# Nanobody substitutions at the interface with a Bacteroidota VOC family protein

The target is a VOC family protein from Bacteroidota, and the sequence used may represent a single domain. The binding site consists mainly of strands and adjoining loops, where acidic and hydrophobic side chains lie close together. The binder is a nanobody of 116 residues. All interfaces here are predicted, and every change in binding is a computational model's assessment of them, not a measurement.

Target sequence: MKINYIACIMLVLTFSTVQAQDNYEKLTISIGVVVSDLETSLDFYTNIMGMEETGELDLDGSFGKVSGLTGGKPLLVKILKLKNSPDATELKLVSFGNEKTDMDNHIQDQNGMQYTTFFINSTENIIKRIRENNIKFLGDTPIQLPDGRNFILIQDPDGVFIEIIGH

Starting nanobody: EVQLVESGGGQVETGGSLRLSCQASGSIFSLYAMAWFRQRPGKEREFVATILNLSGKKTYGSSVKGRFTISRDNAKSTVYLQMNSLKPEDTAVYYCYARDWFGESWGQGTQVTVSS

Predicted starting complex, target first:
Amino acid sequence: MKINYIACIMLVLTFSTVQAQDNYEKLTISIGVVVSDLETSLDFYTNIMGMEETGELDLDGSFGKVSGLTGGKPLLVKILKLKNSPDATELKLVSFGNEKTDMDNHIQDQNGMQYTTFFINSTENIIKRIRENNIKFLGDTPIQLPDGRNFILIQDPDGVFIEIIGH
Amino acid sequence: EVQLVESGGGQVETGGSLRLSCQASGSIFSLYAMAWFRQRPGKEREFVATILNLSGKKTYGSSVKGRFTISRDNAKSTVYLQMNSLKPEDTAVYYCYARDWFGESWGQGTQVTVSS
């Protein structure tokens, strides 16, 4: 047999492993949610959805203007994560005292980011919390998916659509 | 990015006091909410105290409220944790934490050991 075949295979494999550099620093994103009431939304995302509050900060109007985020309004921000880990998805809850508007009925009612999806291991306890807190299940949910998991659709206190998928 | 260096840890008897310091550098300190977290042996990291950057509002974990005080000195870019009435349960690595709009930074931690 052929030592040259082994050398050629190793050379080809080395040649094939060149990868382009990825420009994303993190494989998670942080999502800002403007809410009508911080404490109401904090309760929903922690006590119903099971997220952890991991931080809070306040910033003056100069930051809001220079950053382009607010045009000069100060910010009070609650920071939530799926768990207290540097790689976990996070939400920033921010309120400016705006009154609650009429809730959309379906995701097509407006353009833009309309919903988020939470993948969980078990749905039994969250279904119970949703019922106990009189939160409306949308459509005919909970419904069972072909893989045996449940699909649930609800809205947060300001009408943001929340998909929940799990066993 | 902001760099955080804790100091002031050590060994102390039950009922004693310690003051932790965290020096921040490499960024604008006034844009950061500052906090202390701790990790007790065999436990997950837990919240101890936070102090907001604009209002200076302070918030404490239930197990330390009334015994610990957080403070900050923006001129020195330093956050402090005054720990009084220490208990063996307070034995942990204490971490300084900074949060701004863009992200978070952690210190390396300082050991606090409370002996009975």
């Amino acid at each position: 047999m052929k030592i040259n075949y082994i050398a050629c295979i190793m050379l080809v494999l080395t040649f094939s492993t060149v990868q382009a550099q990825d420009n994303y620093e993190k494989l998670t994103i942080s999502i800002g949610v403007v809410v009508s009431d911080l404490e109401t939304s904090l309760d929903f995302y922690t006590n119903i959805m099971g997220m952890e509050e991991t931080g809070e900060l306040d910033l003056d109007g100069s930051f809001g203007k220079v950053s382009g985020l607010t045009g000069g309004k100060p910010l009070l921000v609650k920071i939530l994560k799926l768990k207290n880990s540097p790689d976990a998805t996070e939400l920033k809850l921010v309120s400016f005292g705006n009154e609650k508007t009429d809730m959309d009925n379906h995701i097509q009612d407006q353009n833009g980011m309309q919903y988020t999806t939470f993948f969980i291991n078990s749905t039994e306890n969250i279904i119970k919390r949703i019922r106990e807190n009189n939160i409306k299940f949308l459509g005919d949910t909970p419904i069972q998916l072909p893989d045996g998991r449940n699909f649930i659709l609800i809205q947060d206190p300001d009408g943001v659509f929340i998909e929940i998928i799990g066993h | 990015e902001v760099q955080l260096v804790e100091s002031g840890g050590g060994q102390v008897e039950t009922g004693g006091s310690l003051r932790l310091s965290c020096q921040a550098s490499g960024s604008i300190f006034s844009l950061y909410a500052m906090a202390w977290f701790r990790q007790r042996p065999g436990k997950e990291r837990e919240f101890v105290a936070t102090i907001l950057n604009l209002s200076g509002k302070k918030t404490y974990g239930s197990s330390v409220k009334g015994r610990f005080t957080i403070s900050r000195d923006n001129a020195k870019s330093t956050v402090y944790l005054q720990m009084n009435s220490l208990k063996p349960e307070d034995t942990a690595v204490y971490y300084c934490y900074a949060r701004d709009w863009f992200g978070e930074s952690w210190g390396q931690g300082t050991q606090v050991t409370v002996s009975s």

Residues are numbered sequentially along each chain, without an antibody numbering scheme. All substitutions are in the nanobody, and each mutant is made from and compared with the running best, initially the starting design.

## CDR1 and CDR2 along the acidic strand

Mutant 1 carries A33V in CDR1, where alanine rests against target Leu57. It is predicted to bind worse and is set aside. No reliable binding arrangement emerges, so its contacts are unknown. Valine branches close to the backbone and may fit poorly beside the target strand.

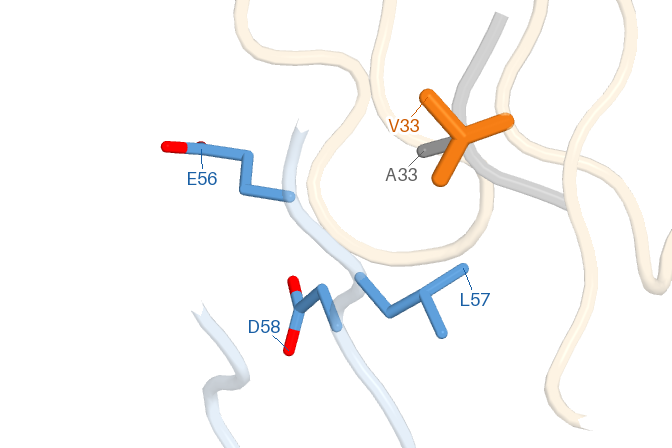
A33V is shown near target Glu56, Leu57 and Asp58, with the old side chain gray, the new one orange and target residues blue. Dashes in these pictures mark polar contacts in a single prediction; the description keeps to bonds found in a majority of the models.

In mutant 2, L52D replaces a CDR2 leucine that lies against target Glu56 and Asp58. The substitution is computed to be unfavorable, and the model cannot place the nanobody with confidence. A carboxylate between these acidic residues would probably be repelled, and it offers less nonpolar surface than leucine.

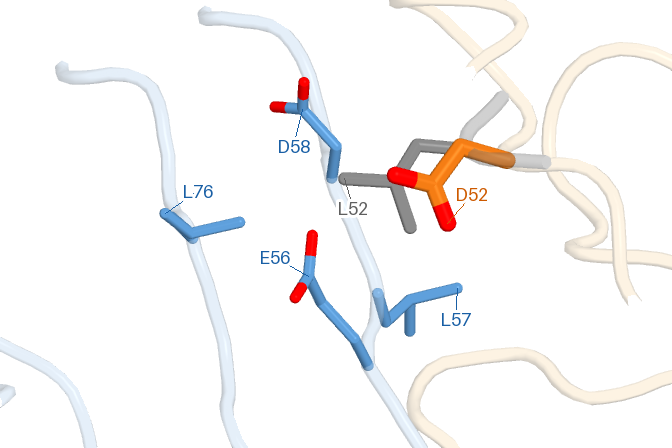
L52D is shown with target Glu56, Leu57, Asp58 and Leu76.

Mutant 3 combines L52Y and L54Y. Besides the Leu52 contacts, this involves Leu54, which touches target Asp58 and Asp60 and hydrogen-bonds to Asp58 through its backbone. Predicted binding is worse, with no dependable pose. The paired rings may crowd the loop, but neither can be blamed individually.

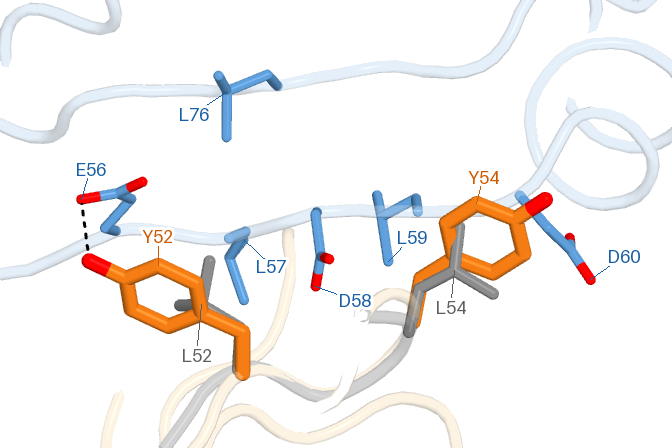
L52Y and L54Y are shown beside target Glu56 through Asp60 and Leu76.

Mutant 4 pairs N53P with L54S, altering adjacent CDR2 residues that both hydrogen-bond to target Asp58. It is predicted to bind far worse, and its position on the target is uncertain. Proline lacks a backbone NH and restricts the loop, while serine gives up most of leucine's surface. Either could undermine the contact with the strand.

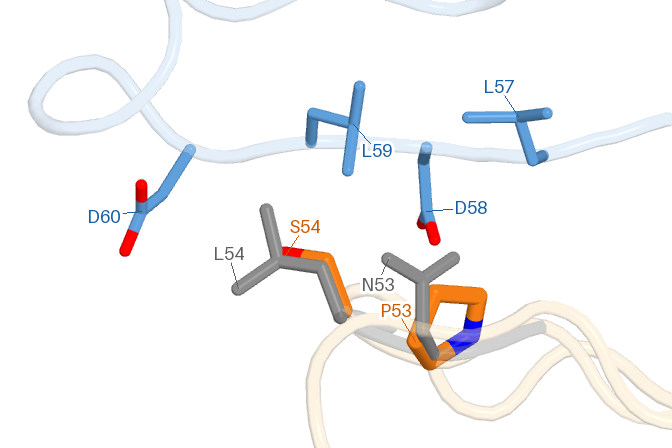
N53P and L54S, laid onto the earlier design's pose, are shown with target Leu57 through Asp60.

## CDR3 and its neighbors

Mutant 5 carries N53I, W101D and F102M. Asn53 bonds to target Asp58, and Phe102 touches target Phe63. Trp101 sits among target Leu59, Phe63, Leu69, Leu75, Val77, Lys92 and Val94. The combination is computed to be unfavorable and yields no trustworthy complex. Putting a small charged group into this largely hydrophobic patch is a plausible cause, although the other substitutions may contribute.

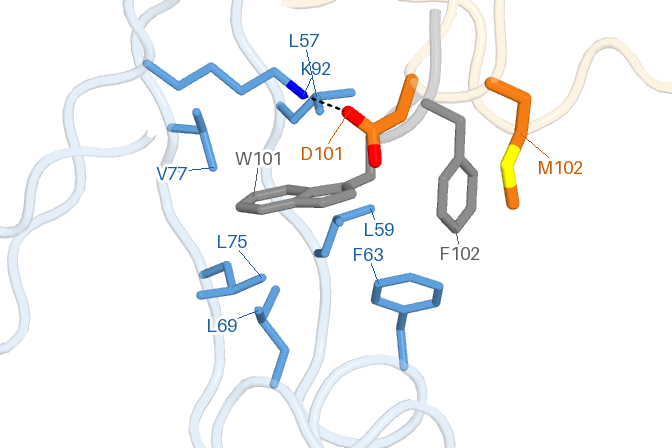
W101D and F102M are shown with target residues including Leu59, Phe63, Leu69, Leu75 and Val77.

Mutant 6 introduces A33Q, at the alanine beside target Leu57, and Y97R, at a CDR3 tyrosine that only grazes target Thr54. It is predicted to bind better and becomes the running best. Gln33 lies along target Gly55 and Glu56 and hydrogen-bonds to the Glu56 backbone, while Arg97 bonds to the Thr54 backbone. Long polar side chains apparently reach main-chain groups that the original residues did not engage, though the credit cannot be divided. The gain comes despite lost contacts, including that of Phe102 with target Phe63.

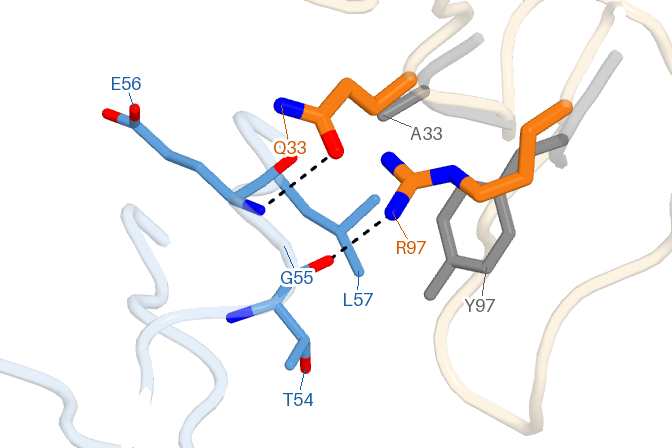
A33Q and Y97R are shown against target Thr54, Gly55, Glu56 and Leu57.

## The CDR2 loop and flanking positions

Mutant 7 carries L54R, at a leucine that now touches target Asp58, Leu59 and Asp60. Predicted binding is essentially unchanged, so the leucine stays. Arginine keeps those contacts and the backbone hydrogen bond to Asp58, but forms no salt bridge despite the nearby acids.

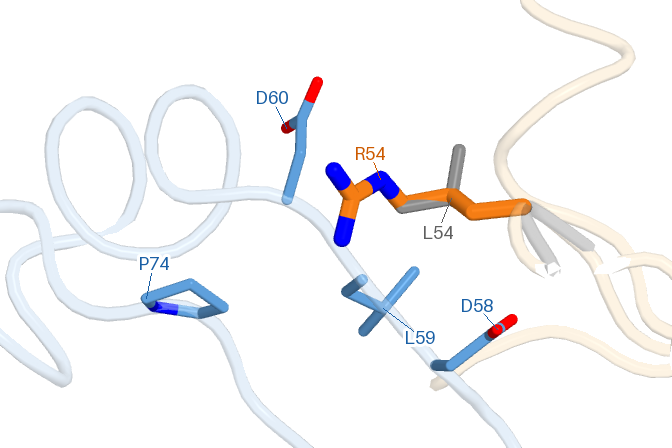
L54R is shown with target Asp58, Leu59, Asp60 and Pro74.

Mutant 8 combines L52F, N53T and E104D. Beforehand, Leu52 touches target Glu56 and Asp58, Asn53 contacts target Leu57 and Asp58, and Glu104 in CDR3 forms a salt bridge with target Lys81. The set is computed to be favorable and is carried forward.

The nanobody shifts on the target. Phe52 spreads along target Glu53 through Glu56, and Thr53 hydrogen-bonds to the Glu56 backbone. The backbone bonds of nanobody Leu54 and Ser55 move from Asp58 to Glu56. Framework Phe37 and Phe47 now meet target Pro86 and Asn84, respectively, while Asp104 only brushes target Lys26 and Pro86. The benefit probably comes from this new alignment as a whole and cannot be assigned to one substitution.

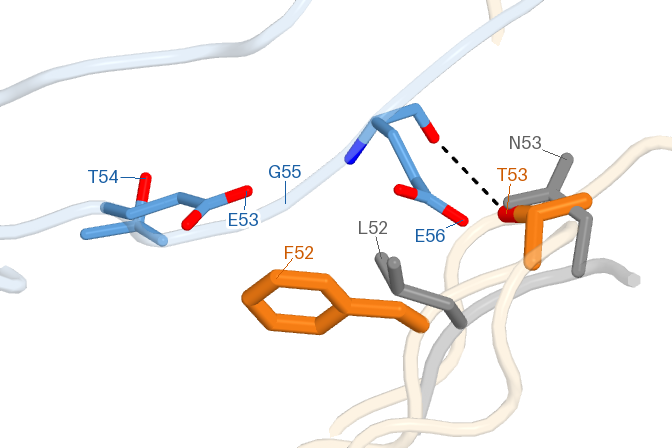
L52F and N53T are shown along target Glu53 through Glu56, with the old binder laid onto the new pose.

In mutant 9, S55L replaces a serine that hydrogen-bonds to target Glu56 through both backbone and side chain. This mutant is predicted to bind far worse, and no credible pose is found. Leucine removes the hydroxyl and brings nonpolar bulk next to a carboxylate, which suggests that the position needs a small hydrogen-bond donor.

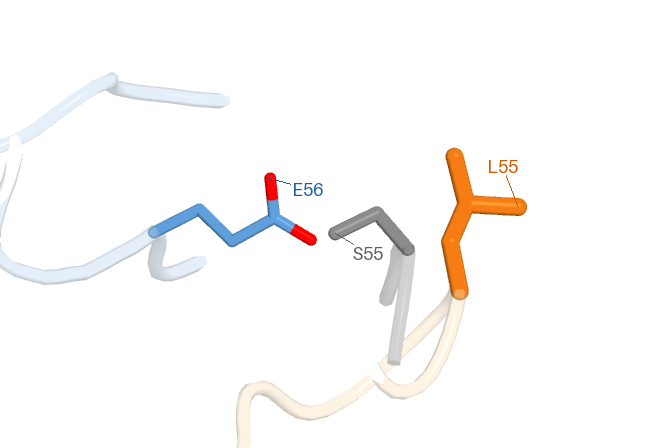
S55L, laid onto the earlier design's pose, is shown beside target Glu56.

Mutant 10 carries L31F, F52I and D104S. Leu31 in CDR1 makes only marginal contact with target Asp58, Phe52 covers target Glu53 through Glu56, and Asp104 lightly touches target Lys26 and Pro86. The computed effect is strongly unfavorable, and the binding geometry is left unresolved. Loss of the flat ring at position 52 is a likely contributor, since it has the broadest contact of the residues replaced.

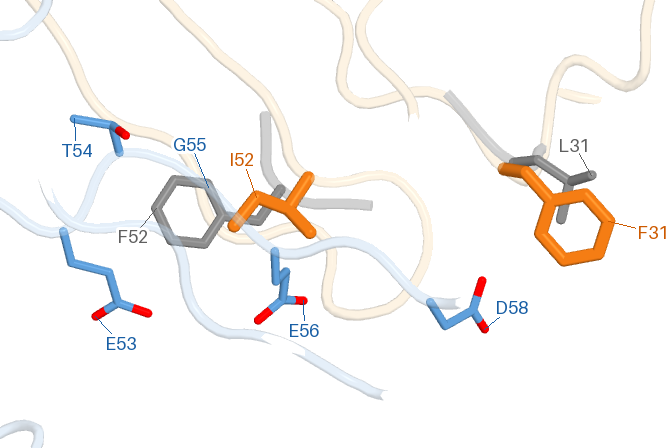
F52I and L31F, laid onto the earlier design's pose, are shown with target Glu53 through Glu56 and Asp58.

## The hydrophobic patch

Mutant 11 combines Q33H, D100L and W101D. Gln33 bonds to the target's Glu56 backbone, Asp100 just reaches target Leu57, and Trp101 nestles against target Leu59, Leu69, Leu75 and Val77. Binding is predicted to be far worse, with no convincing placement. As in mutant 5, aspartate seems ill-suited to the tryptophan's surroundings, but it is again accompanied by other substitutions. Histidine may also fail to reproduce the glutamine's hydrogen bond.

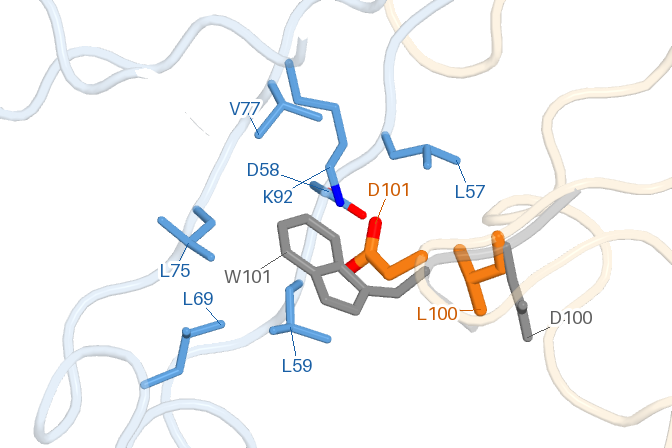
W101D and D100L, laid onto the earlier design's pose, are shown with target residues including Leu57, Leu59, Leu69, Leu75 and Val77.

## Positions near target Asp58 and Asp60

Mutant 12 carries L31R alone, at the leucine that skims target Asp58. The substitution is computed to be favorable, making this the running best. Arg31 forms a salt bridge with target Asp60. The gain most likely reflects a long, positive side chain reaching an acid that leucine left unpaired.

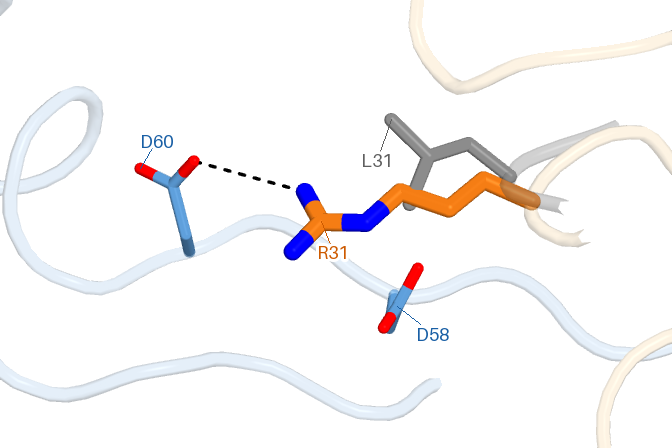
L31R is shown with target Asp58 and Asp60.

Mutant 13 tests L54R in the shifted pose, where Leu54 touches target Leu76 and bonds to target Glu56 through its backbone. Predicted binding stays about the same, and the substitution is not kept. Arginine preserves both interactions and adds a salt bridge to target Asp58. The contacts do not explain why this brings no gain.

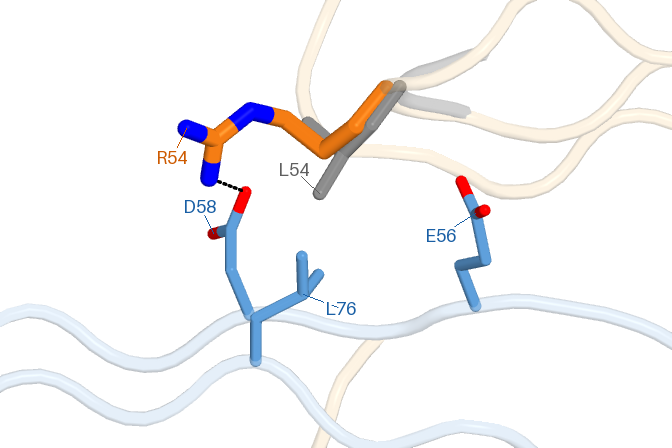
L54R is shown with target Glu56, Asp58 and Leu76.

Mutant 14 joins the same L54R substitution with R97W, at an arginine that no longer has a persistent target contact. The pair is computed to be neutral and is not adopted. Arg54 again pairs with target Asp58, while Trp97 makes only a glancing contact with target Pro86. Position 97 appears to contribute little in this pose.

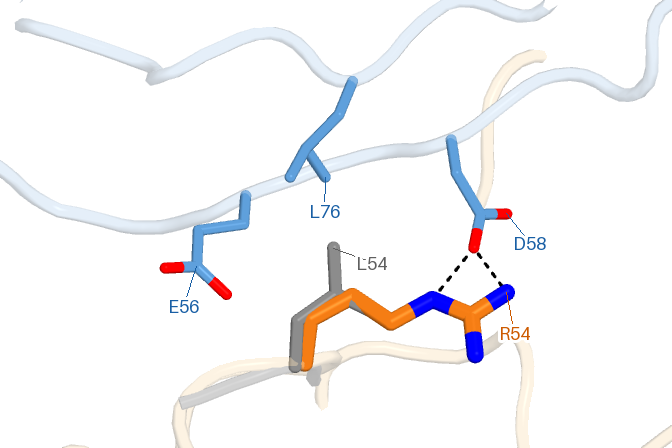
L54R of mutant 14 is shown with target Glu56, Asp58 and Leu76.

Mutant 15 carries R31L, F52L and T53P. The outgoing Arg31 pairs with target Asp60, Phe52 lies along target Glu53 through Glu56, and Thr53 bonds to the Glu56 backbone. It is predicted to bind far worse. The nanobody slides back toward its starting alignment, with Leu54 and Ser55 bonding to target Asp58. Leu31 touches target Leu59 and Phe63, Leu52 touches Glu56 and Asp58, and Pro53 touches Leu57 and Asp58. These contacts apparently do not compensate for losing the salt bridge, the Thr53 hydrogen bond and the framework contacts.

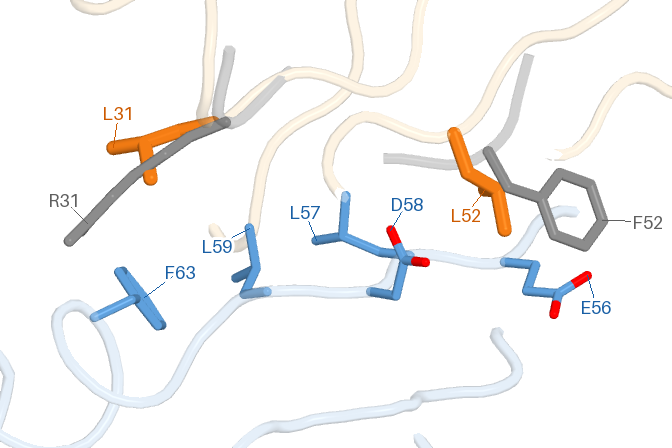
F52L and R31L are shown with target Glu56 through Leu59 and Phe63, with the old binder laid onto the new pose.

## What the target favors

The best design overall is mutant 12, which carries L31R, A33Q, L52F, N53T, Y97R and E104D. It is predicted to bind far better than the starting nanobody, and its interface is modelled with confidence.

Final nanobody: EVQLVESGGGQVETGGSLRLSCQASGSIFSRYQMAWFRQRPGKEREFVATIFTLSGKKTYGSSVKGRFTISRDNAKSTVYLQMNSLKPEDTAVYYCRARDWFGDSWGQGTQVTVSS

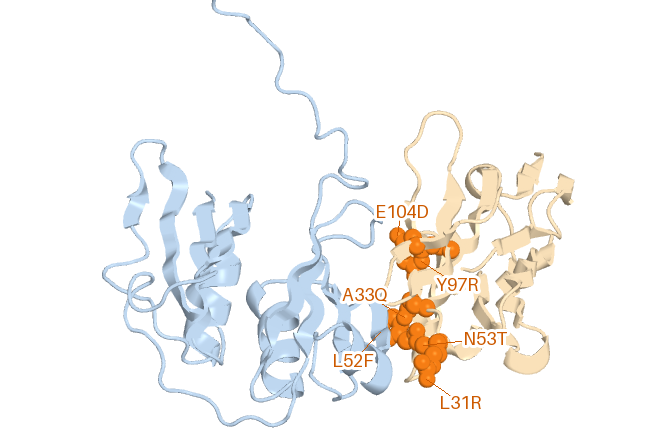
The final complex is shown with the target pale blue, the binder pale orange and side chains that differ from the start as orange spheres.

The predictions favor a binder that follows the target strand from Glu53 to Glu56. Nanobody Phe52 supplies a flat surface there, while Gln33, Thr53, Ser55 and the backbone of Leu54 hydrogen-bond to target Glu56. Nanobody position 31 favors a long cation that reaches target Asp60. Position 101 appears to need a large hydrophobic side chain against target Leu59, Leu69, Leu75 and Val77, with Phe102 nearby on target Phe63.

The final model also places framework aromatics against target Asn84 and Pro86. Nanobody Lys57, Arg99 and Asp104 form salt bridges with target Glu53, Glu90 and Lys26, respectively, although none of these is tested alone.

The predictions argue against valine at nanobody position 33, aspartate at 52 and leucine at 55. With less certainty, because they occur only in combinations, they also disfavor proline at 53, aspartate at 101, paired tyrosines at 52 and 54, and exchanging Phe52 for an aliphatic residue. Positive charge does not help everywhere on this acidic surface: arginine at 54 brings no predicted gain even when it forms a salt bridge.